Target, a DUF7344 domain-containing protein (possibly a single domain of it): METLTLEAEFEPEAVDRILSALAHEHNRSVLNYFRNSSESRASLDDLADHVATEETSSGLESSEQVAVHLHHAGLPKIADAGILDYDPRTKTARNRDHPLLASSELLAVA

Starting minibinder, 92 residues: SKKAEKILKALEKIKKKAEKVKKEVKEAKKKGDSKKDKEKSKEISKLFDELAKANRQAMRLVKELGGPTPVTNALFAFKAALMAMLYTIAKN

This is the structural model for those sequences.
């Protein structure tokens, strides 16, 4: 493998959780936020604002509606996949240098 | 085996759809058509779901065979390539 790719092969069950998280367009927007951010931490409200602003395709959701969906479904899925840490009490997500959040290159594994 | 062939067929379908979506995203960007971008985001979501299902089918096959084989490794490699393609299309 000659290109920039994930060096570790993900276990198939881990890949399943990653694919499930990626199937949600809100979650893809959240990952894009962290890929483009120098900060490793973001609040739920900041993420919801980003998603609502970026998401012309889902089109009709307020930041408040997005926050509800992220809190109850989206961010838990991302956390279950191991991509971000999410603390539902503080409503804070943290990037732990997951390979999907590396800014420049494609995931060739998984 | 018949189960491996079924999984391969599913992956080939996903590949064809992903190639179509890739072309349509490229064309929509040239035209600046945000309405088409919305439709493609939904299609991309559906393709990630289909790929997850194919991955689960391959995982079940590994268990049935008592471990990985060259055939199942090839299926996982094909799935990984499709995942990479979809992720690239999605991040634009």
């Amino acid at each position: 493998m000659e290109t920039l790719t994930l060096e570790a092969e993900f276990e198939p069950e881990a890949v399943d959780r990653i694919l499930s998280a990626l199937a949600h367009e809100h979650n893809r927007s959240v990952l894009n936020y962290f890929r483009n951010s120098s900060e490793s931490r973001a609040s739920l409200d900041d993420l919801a604002d980003h998603v609502a602003t970026e998401e012309t395709s889902s089109g009709l959701e307020s930041s408040e509606q997005v926050a509800v969906h992220l809190h109850h479904a989206g961010l838990p899925k991302i956390a279950d996949a191991g991509i971000l840490d999410y603390d539902p009490r503080t409503k804070t997500a943290r990037n732990r240098d997951h390979p999907l959040l590396a800014s420049s290159e494609l995931l060739a594994v998984a | 085996s018949k189960k491996a062939e079924k999984i391969l067929k599913a992956l080939e379908k996903i590949k064809k759809k992903a190639e179509k979506v890739k072309k349509e995203v490229k064309e929509a960007k040239k035209k600046g058509d945000s309405k088409k971008d919305k439709e493609k985001s939904k299609e991309i979501s559906k393709l990630f779901d289909e790929l997850a299902k194919a991955n689960r089918q391959a995982m079940r096959l590994v268990k049935e065979l008592g471990g990985p084989t060259p055939v199942t490794n090839a299926l996982f490699a094909f799935k990984a390539a499709l995942m990479a393609m979809l992720y690239t299309i999605a991040k634009n």

The site is a largely helical surface where the target's nonpolar P12, V15, L19 and L22 lie among the charged D16, E25, R28 and R35. The binder covers it with helices 2 and 3.

All structures and outcomes here are computed predictions, and none has been tested by experiment. Each trial is compared with the reference, the best design so far, which is initially the starting sequence. Mutations are always in the binder.

## Trial 1

Are S45Q, A52R and K91D together predicted to favour binding or disfavour it?

Result: They strongly disfavour it. In the reference, binder S45 hydrogen-bonds to target A23 and R28, A52 rests on target L19, and loop residue K91 lies against target R35. The variant has no reliable pose. Crowding along helix 2 is plausible, but no single mutation can be blamed.

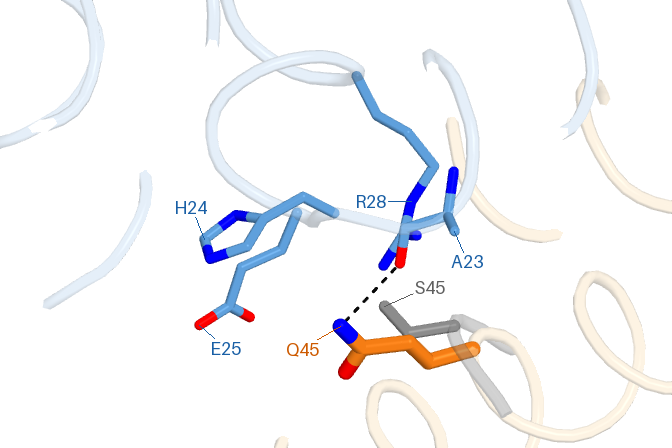
S45Q near target A23 and R28, with the old side chain gray, the new one orange and target residues blue. Throughout, dashed lines are the polar contacts of just the one model drawn; a bond that most other predictions lack is treated as absent in the text.

## Trial 2

How should M59T rank against the reference in predicted binding?

Result: Far below it. On helix 2, M59 covers target P12 and E13. The variant cannot be placed with confidence, perhaps because short, polar threonine lacks methionine's nonpolar reach.

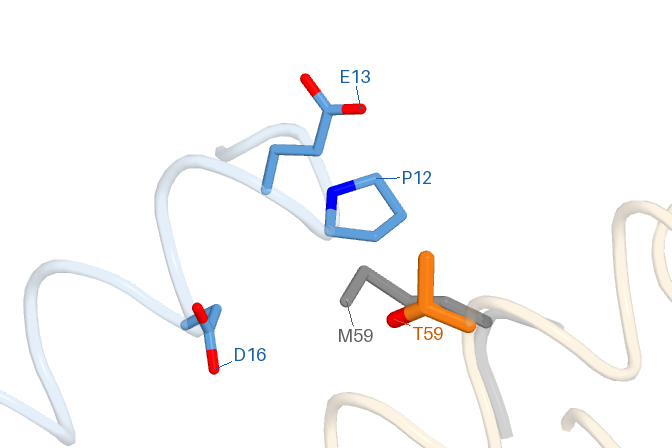
M59T with target P12, E13 and D16.

## Trial 3

Is predicted binding increased, decreased or unchanged by K38Y?

Result: Greatly decreased. K38, on helix 2, only grazes the target loop from T56 to S58. The variant finds no convincing pose, and that light contact does not explain so large a loss.

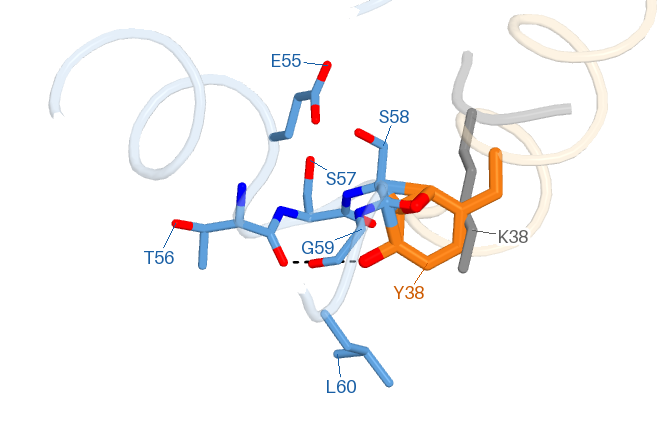
K38Y beside target residues E55 to L60.

## Trial 4

Do M59R and Y87F favour or disfavour modelled binding?

Result: They disfavour it. Arginine puts a charge where M59 meets target P12 and E13, while phenylalanine on helix 3 lacks the hydroxyl that bonds Y87 to the backbone of target L100. Either could matter, and the new contacts are uncertain.

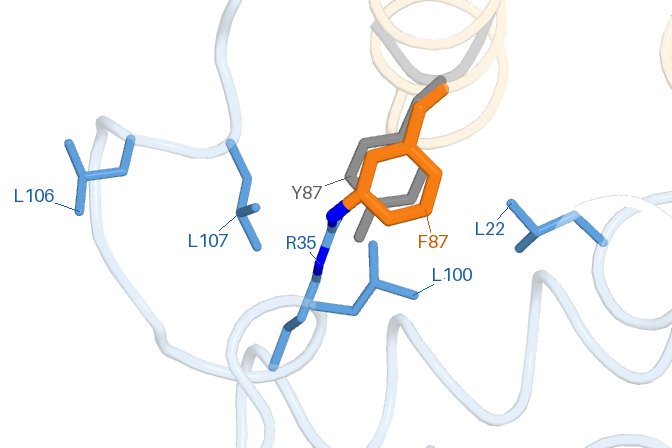
Y87F among target L22, R35, L100 and L106.

## Trial 5

Where should A52L rank in predicted binding?

Result: Above the reference, which it replaces. Alanine on helix 2 touches only target L19, whereas leucine also reaches D16 and S20. Binder M83 gains contact with target V15 too. The larger nonpolar side chain probably fills spare room against the target helix.

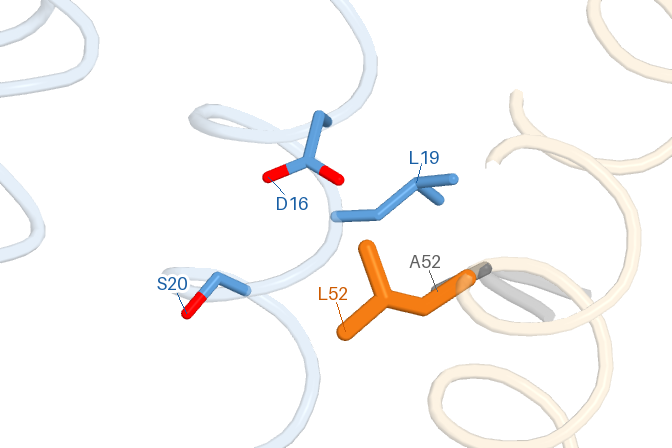
A52L with target D16, L19 and S20.

## Trial 6

Do S41K, L52Y and K91I leave predicted binding increased, decreased or unchanged?

Result: Decreased. On helix 2, K41 loses serine's side-chain hydrogen bonds to target E25 and R28, keeps the backbone bond to R28 and adds a bond to the backbone of target E55. Y52 has the same neighbours as leucine, and I91 touches target R35 without a like charge. The lost bonds may be the cost, though their effect is not isolated.

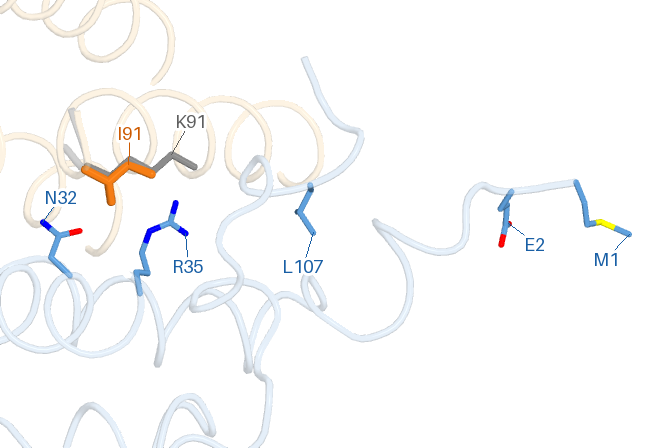
K91I near target N32 and R35.

## Trial 7

Is S45T expected to favour binding or disfavour it?

Result: Neither, it seems, so S45 stays. Threonine keeps the hydrogen bond to target R28 and trades the one to the A23 backbone for packing against that residue. The exchange may roughly balance.

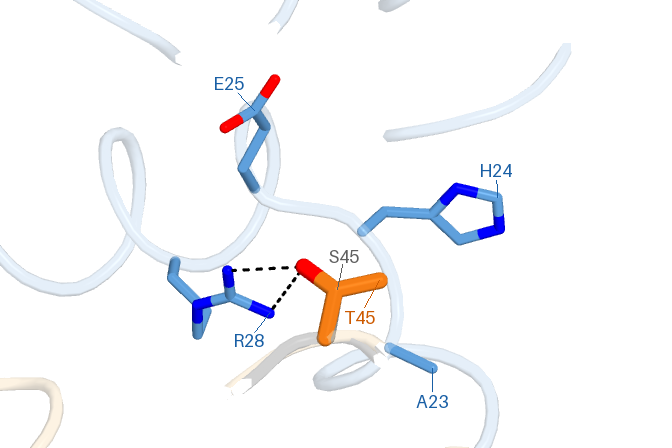
S45T with target A23 and R28.

## Trial 8

How should Y87F alone rank in modelled binding?

Result: Below the reference. The ring still meets target L22 and L100 and adds L31 and R35, but the hydrogen bond to the L100 backbone disappears. Binder M83 and K91 also lose their packing against target V15 and R35, respectively. The new contacts apparently cannot replace the hydroxyl.

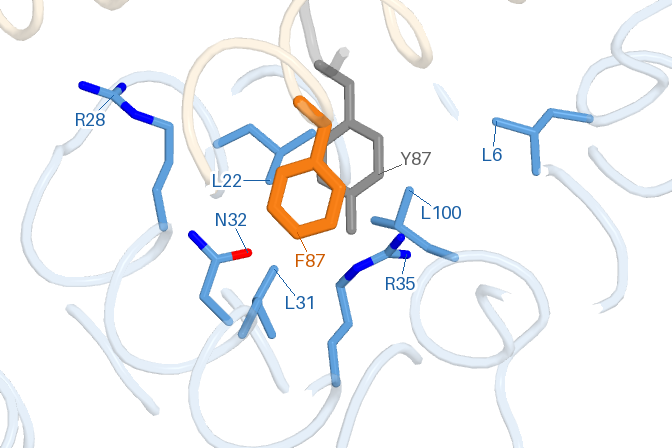
Y87F with target L22, L31, R35 and L100.

## Trial 9

Is computed binding increased, decreased or unchanged by S45M, L52I and F76I?

Result: Greatly decreased. Methionine removes the hydroxyl that bonds to target A23 and R28, I52 branches closer to the backbone beside target L19, and helix 3 loses the ring lying on target P12. No trustworthy pose emerges, and the effects cannot be separated.

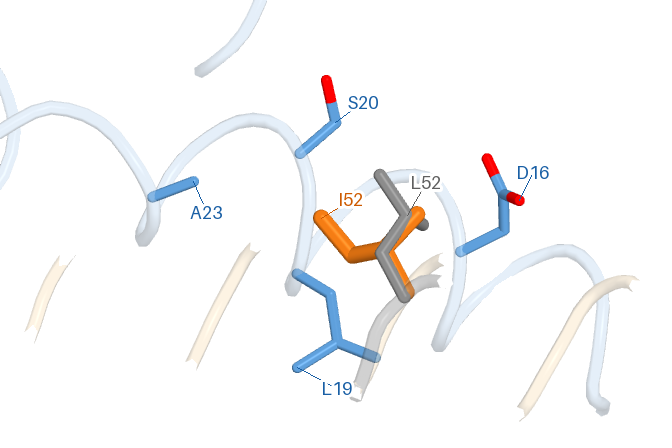
L52I, with the variant laid onto the reference's pose, near target D16, L19 and S20.

## Trial 10

Does K91S favour or disfavour predicted binding?

Result: It favours it and is carried forward. Lysine holds a positive charge close to target R35, whereas neutral serine forms a hydrogen bond with that arginine. Relief of repulsion is a likely reason, although the binder's pose also shifts.

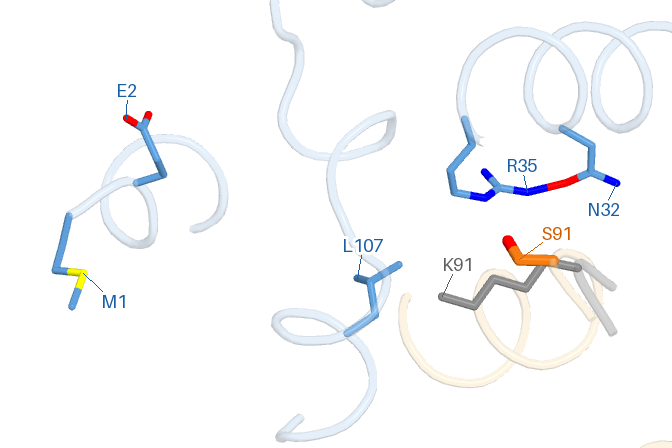
K91S near target N32 and R35.

## Trial 11

How should the variant with D37L, K38R and S41N rank in predicted binding?

Result: Above the reference, and all three helix 2 mutations are kept. L37 brushes target E55 and T56, where aspartate has no lasting contact. R38 lies along target T56 and S57, replacing the salt bridges to E25 and E55 that lysine makes in the shifted pose. N41 preserves the hydrogen bonds to target E25 and R28.

Elsewhere, binder S34 and A90 gain hydrogen bonds to target E55 and N32, respectively, and binder A84 meets target L4. The broader contact may explain the gain, which belongs to the set.

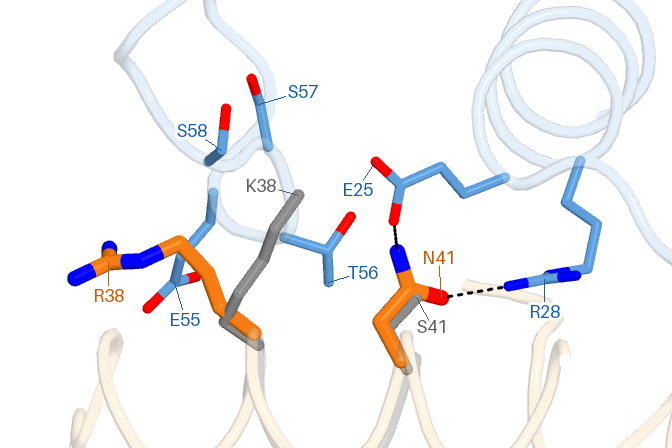
K38R and S41N with target E25, R28 and residues E55 to S58.

## Trial 12

In this new reference, does Y87F leave predicted binding increased, decreased or unchanged?

Result: Decreased. Tyrosine now hydrogen-bonds to target R35 as well as the L100 backbone. Phenylalanine makes neither bond, though it adds packing against target L31, R35 and L107. Contacts with target L4, V15 and S57 also fall away. Again the hydroxyl seems to matter.

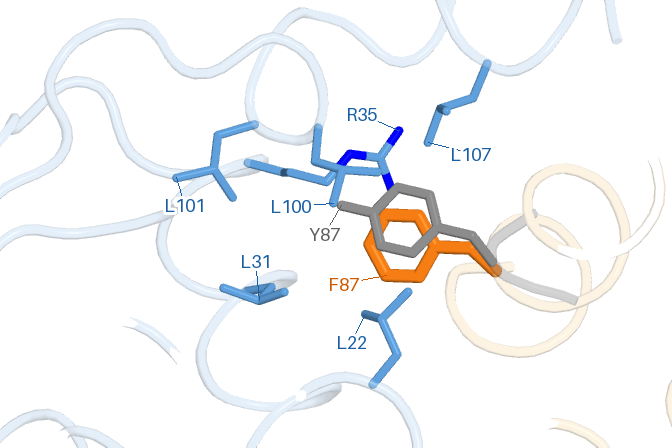
Y87F among target L22, R35, L100 and L107.

## Trial 13

Is K15F predicted to favour binding or disfavour it?

Result: Neither, it seems, and K15 stays. Neither side chain steadily touches the target from helix 1, which probably explains the tie, although contacts with target L4 and N32 lapse elsewhere.

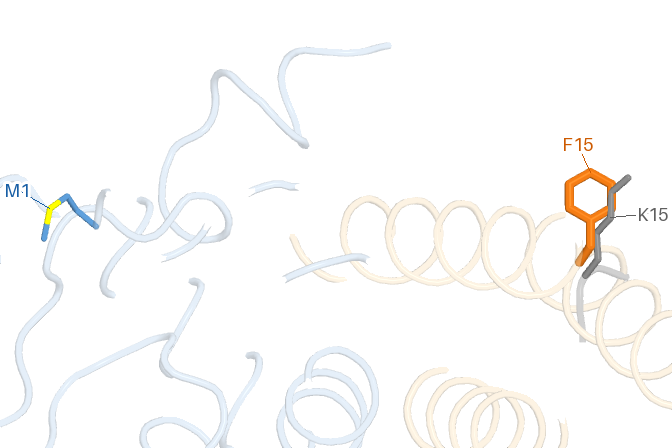
K15F with target M1.

## Trial 14

Where should N41E, F48L and L52S together rank in modelled binding?

Result: Far below the reference. Glutamate brings a negative charge near target E25, leucine shrinks the side chain spanning target L19, L22, A23 and R28, and serine removes nonpolar bulk beside L19. Each could hurt, but there is no dependable pose to inspect.

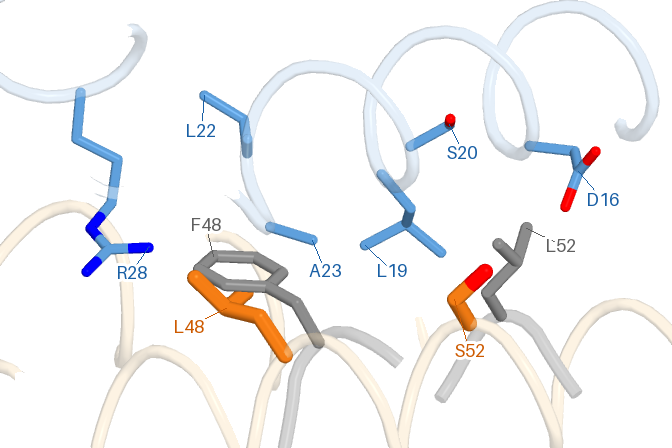
F48L and L52S with target D16, L19, L22 and A23.

## Trial 15

Is predicted binding increased, decreased or unchanged by A81V?

Result: Essentially unchanged, so A81 stays. Alanine on helix 3 contacts target M1, while valine only skims target L4, which binder A84 stops touching. These contacts near the start of the target chain seem to count for little.

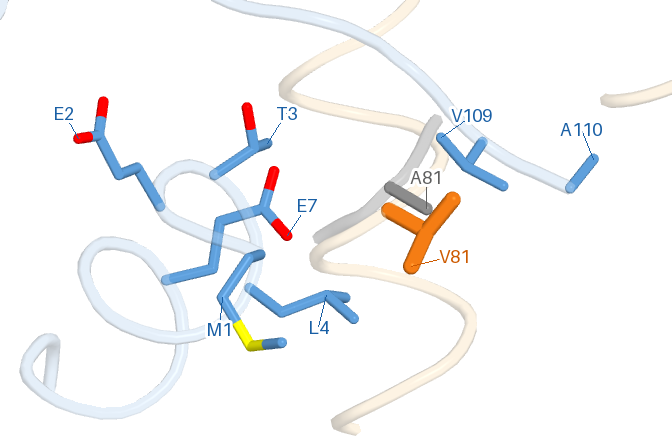
A81V near target M1 and L4.

## Trial 16

Do K79I and A84I favour or disfavour computed binding?

Result: They favour it, and both join the reference. On helix 3, I79 touches target V15 more lightly than lysine does, and position 84 switches from target L4 to F10. Binder A80 and M83 also meet F10, and M83 reaches target I18, while L52 leaves target S20. A nonpolar cluster around F10 plausibly helps, but neither mutation is tested alone.

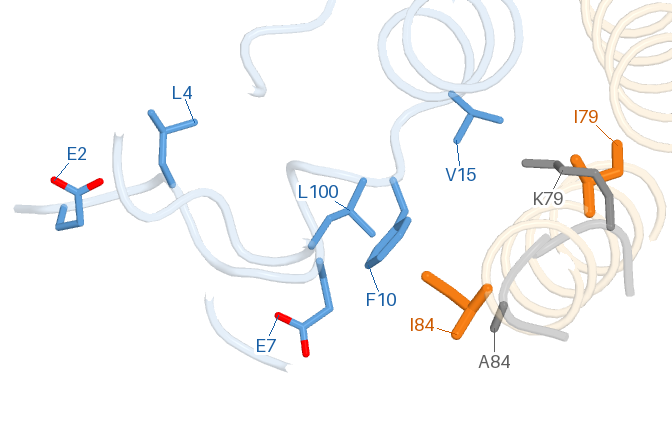
A84I and K79I with target L4, F10 and V15.

## Trial 17

How should S34V rank in predicted binding?

Result: Level with the reference, which is retained. Valine on helix 2 sits against target E55, which serine only grazes, and binder R38 gains a hydrogen bond to the backbone of target S57. Binder A80 and I84 lose target F10, however, perhaps cancelling those gains.

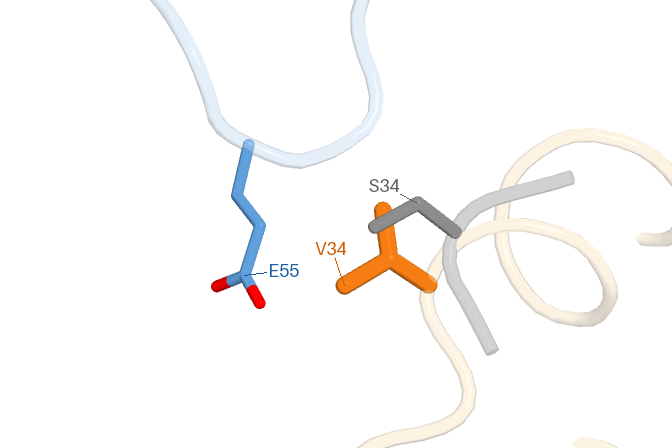
S34V beside target E55.

## What the target wants

The best design overall carries D37L, K38R, S41N, A52L, K79I, A84I and K91S. Its predicted binding ranks far above the start's, and its interface is modelled with confidence.

Final sequence: SKKAEKILKALEKIKKKAEKVKKEVKEAKKKGDSKKLREKNKEISKLFDELLKANRQAMRLVKELGGPTPVTNALFAFIAALMIMLYTIASN

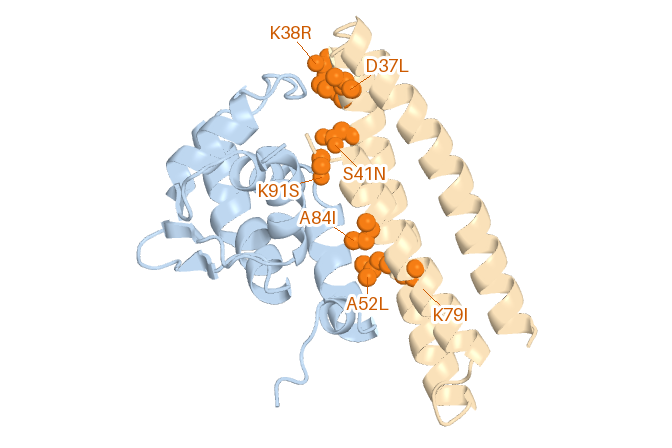
The final complex, with the target pale blue, the binder pale orange and side chains that differ from the start as orange spheres.

The predictions favour a nonpolar core, with binder F48, L51 and L52 over target L19, M59 and F76 over target P12, and A80, M83 and I84 around target F10. Of these, only L52 and M59 are supported by single mutations.

Around that core, they favour well-matched polar groups: binder N41 and S45 (or T45) bonding to target R28, R56 pairing with target D16, small neutral S91 beside target R35, and the Y87 hydroxyl reaching the backbone of target L100.

They disfavour phenylalanine at binder position 87, threonine at 59, tyrosine at 38 and lysine at 91. Less certainly, since these changes come only in combinations, they argue against a charge at 41, a long side chain at 45 and the loss of the rings at 48 and 76.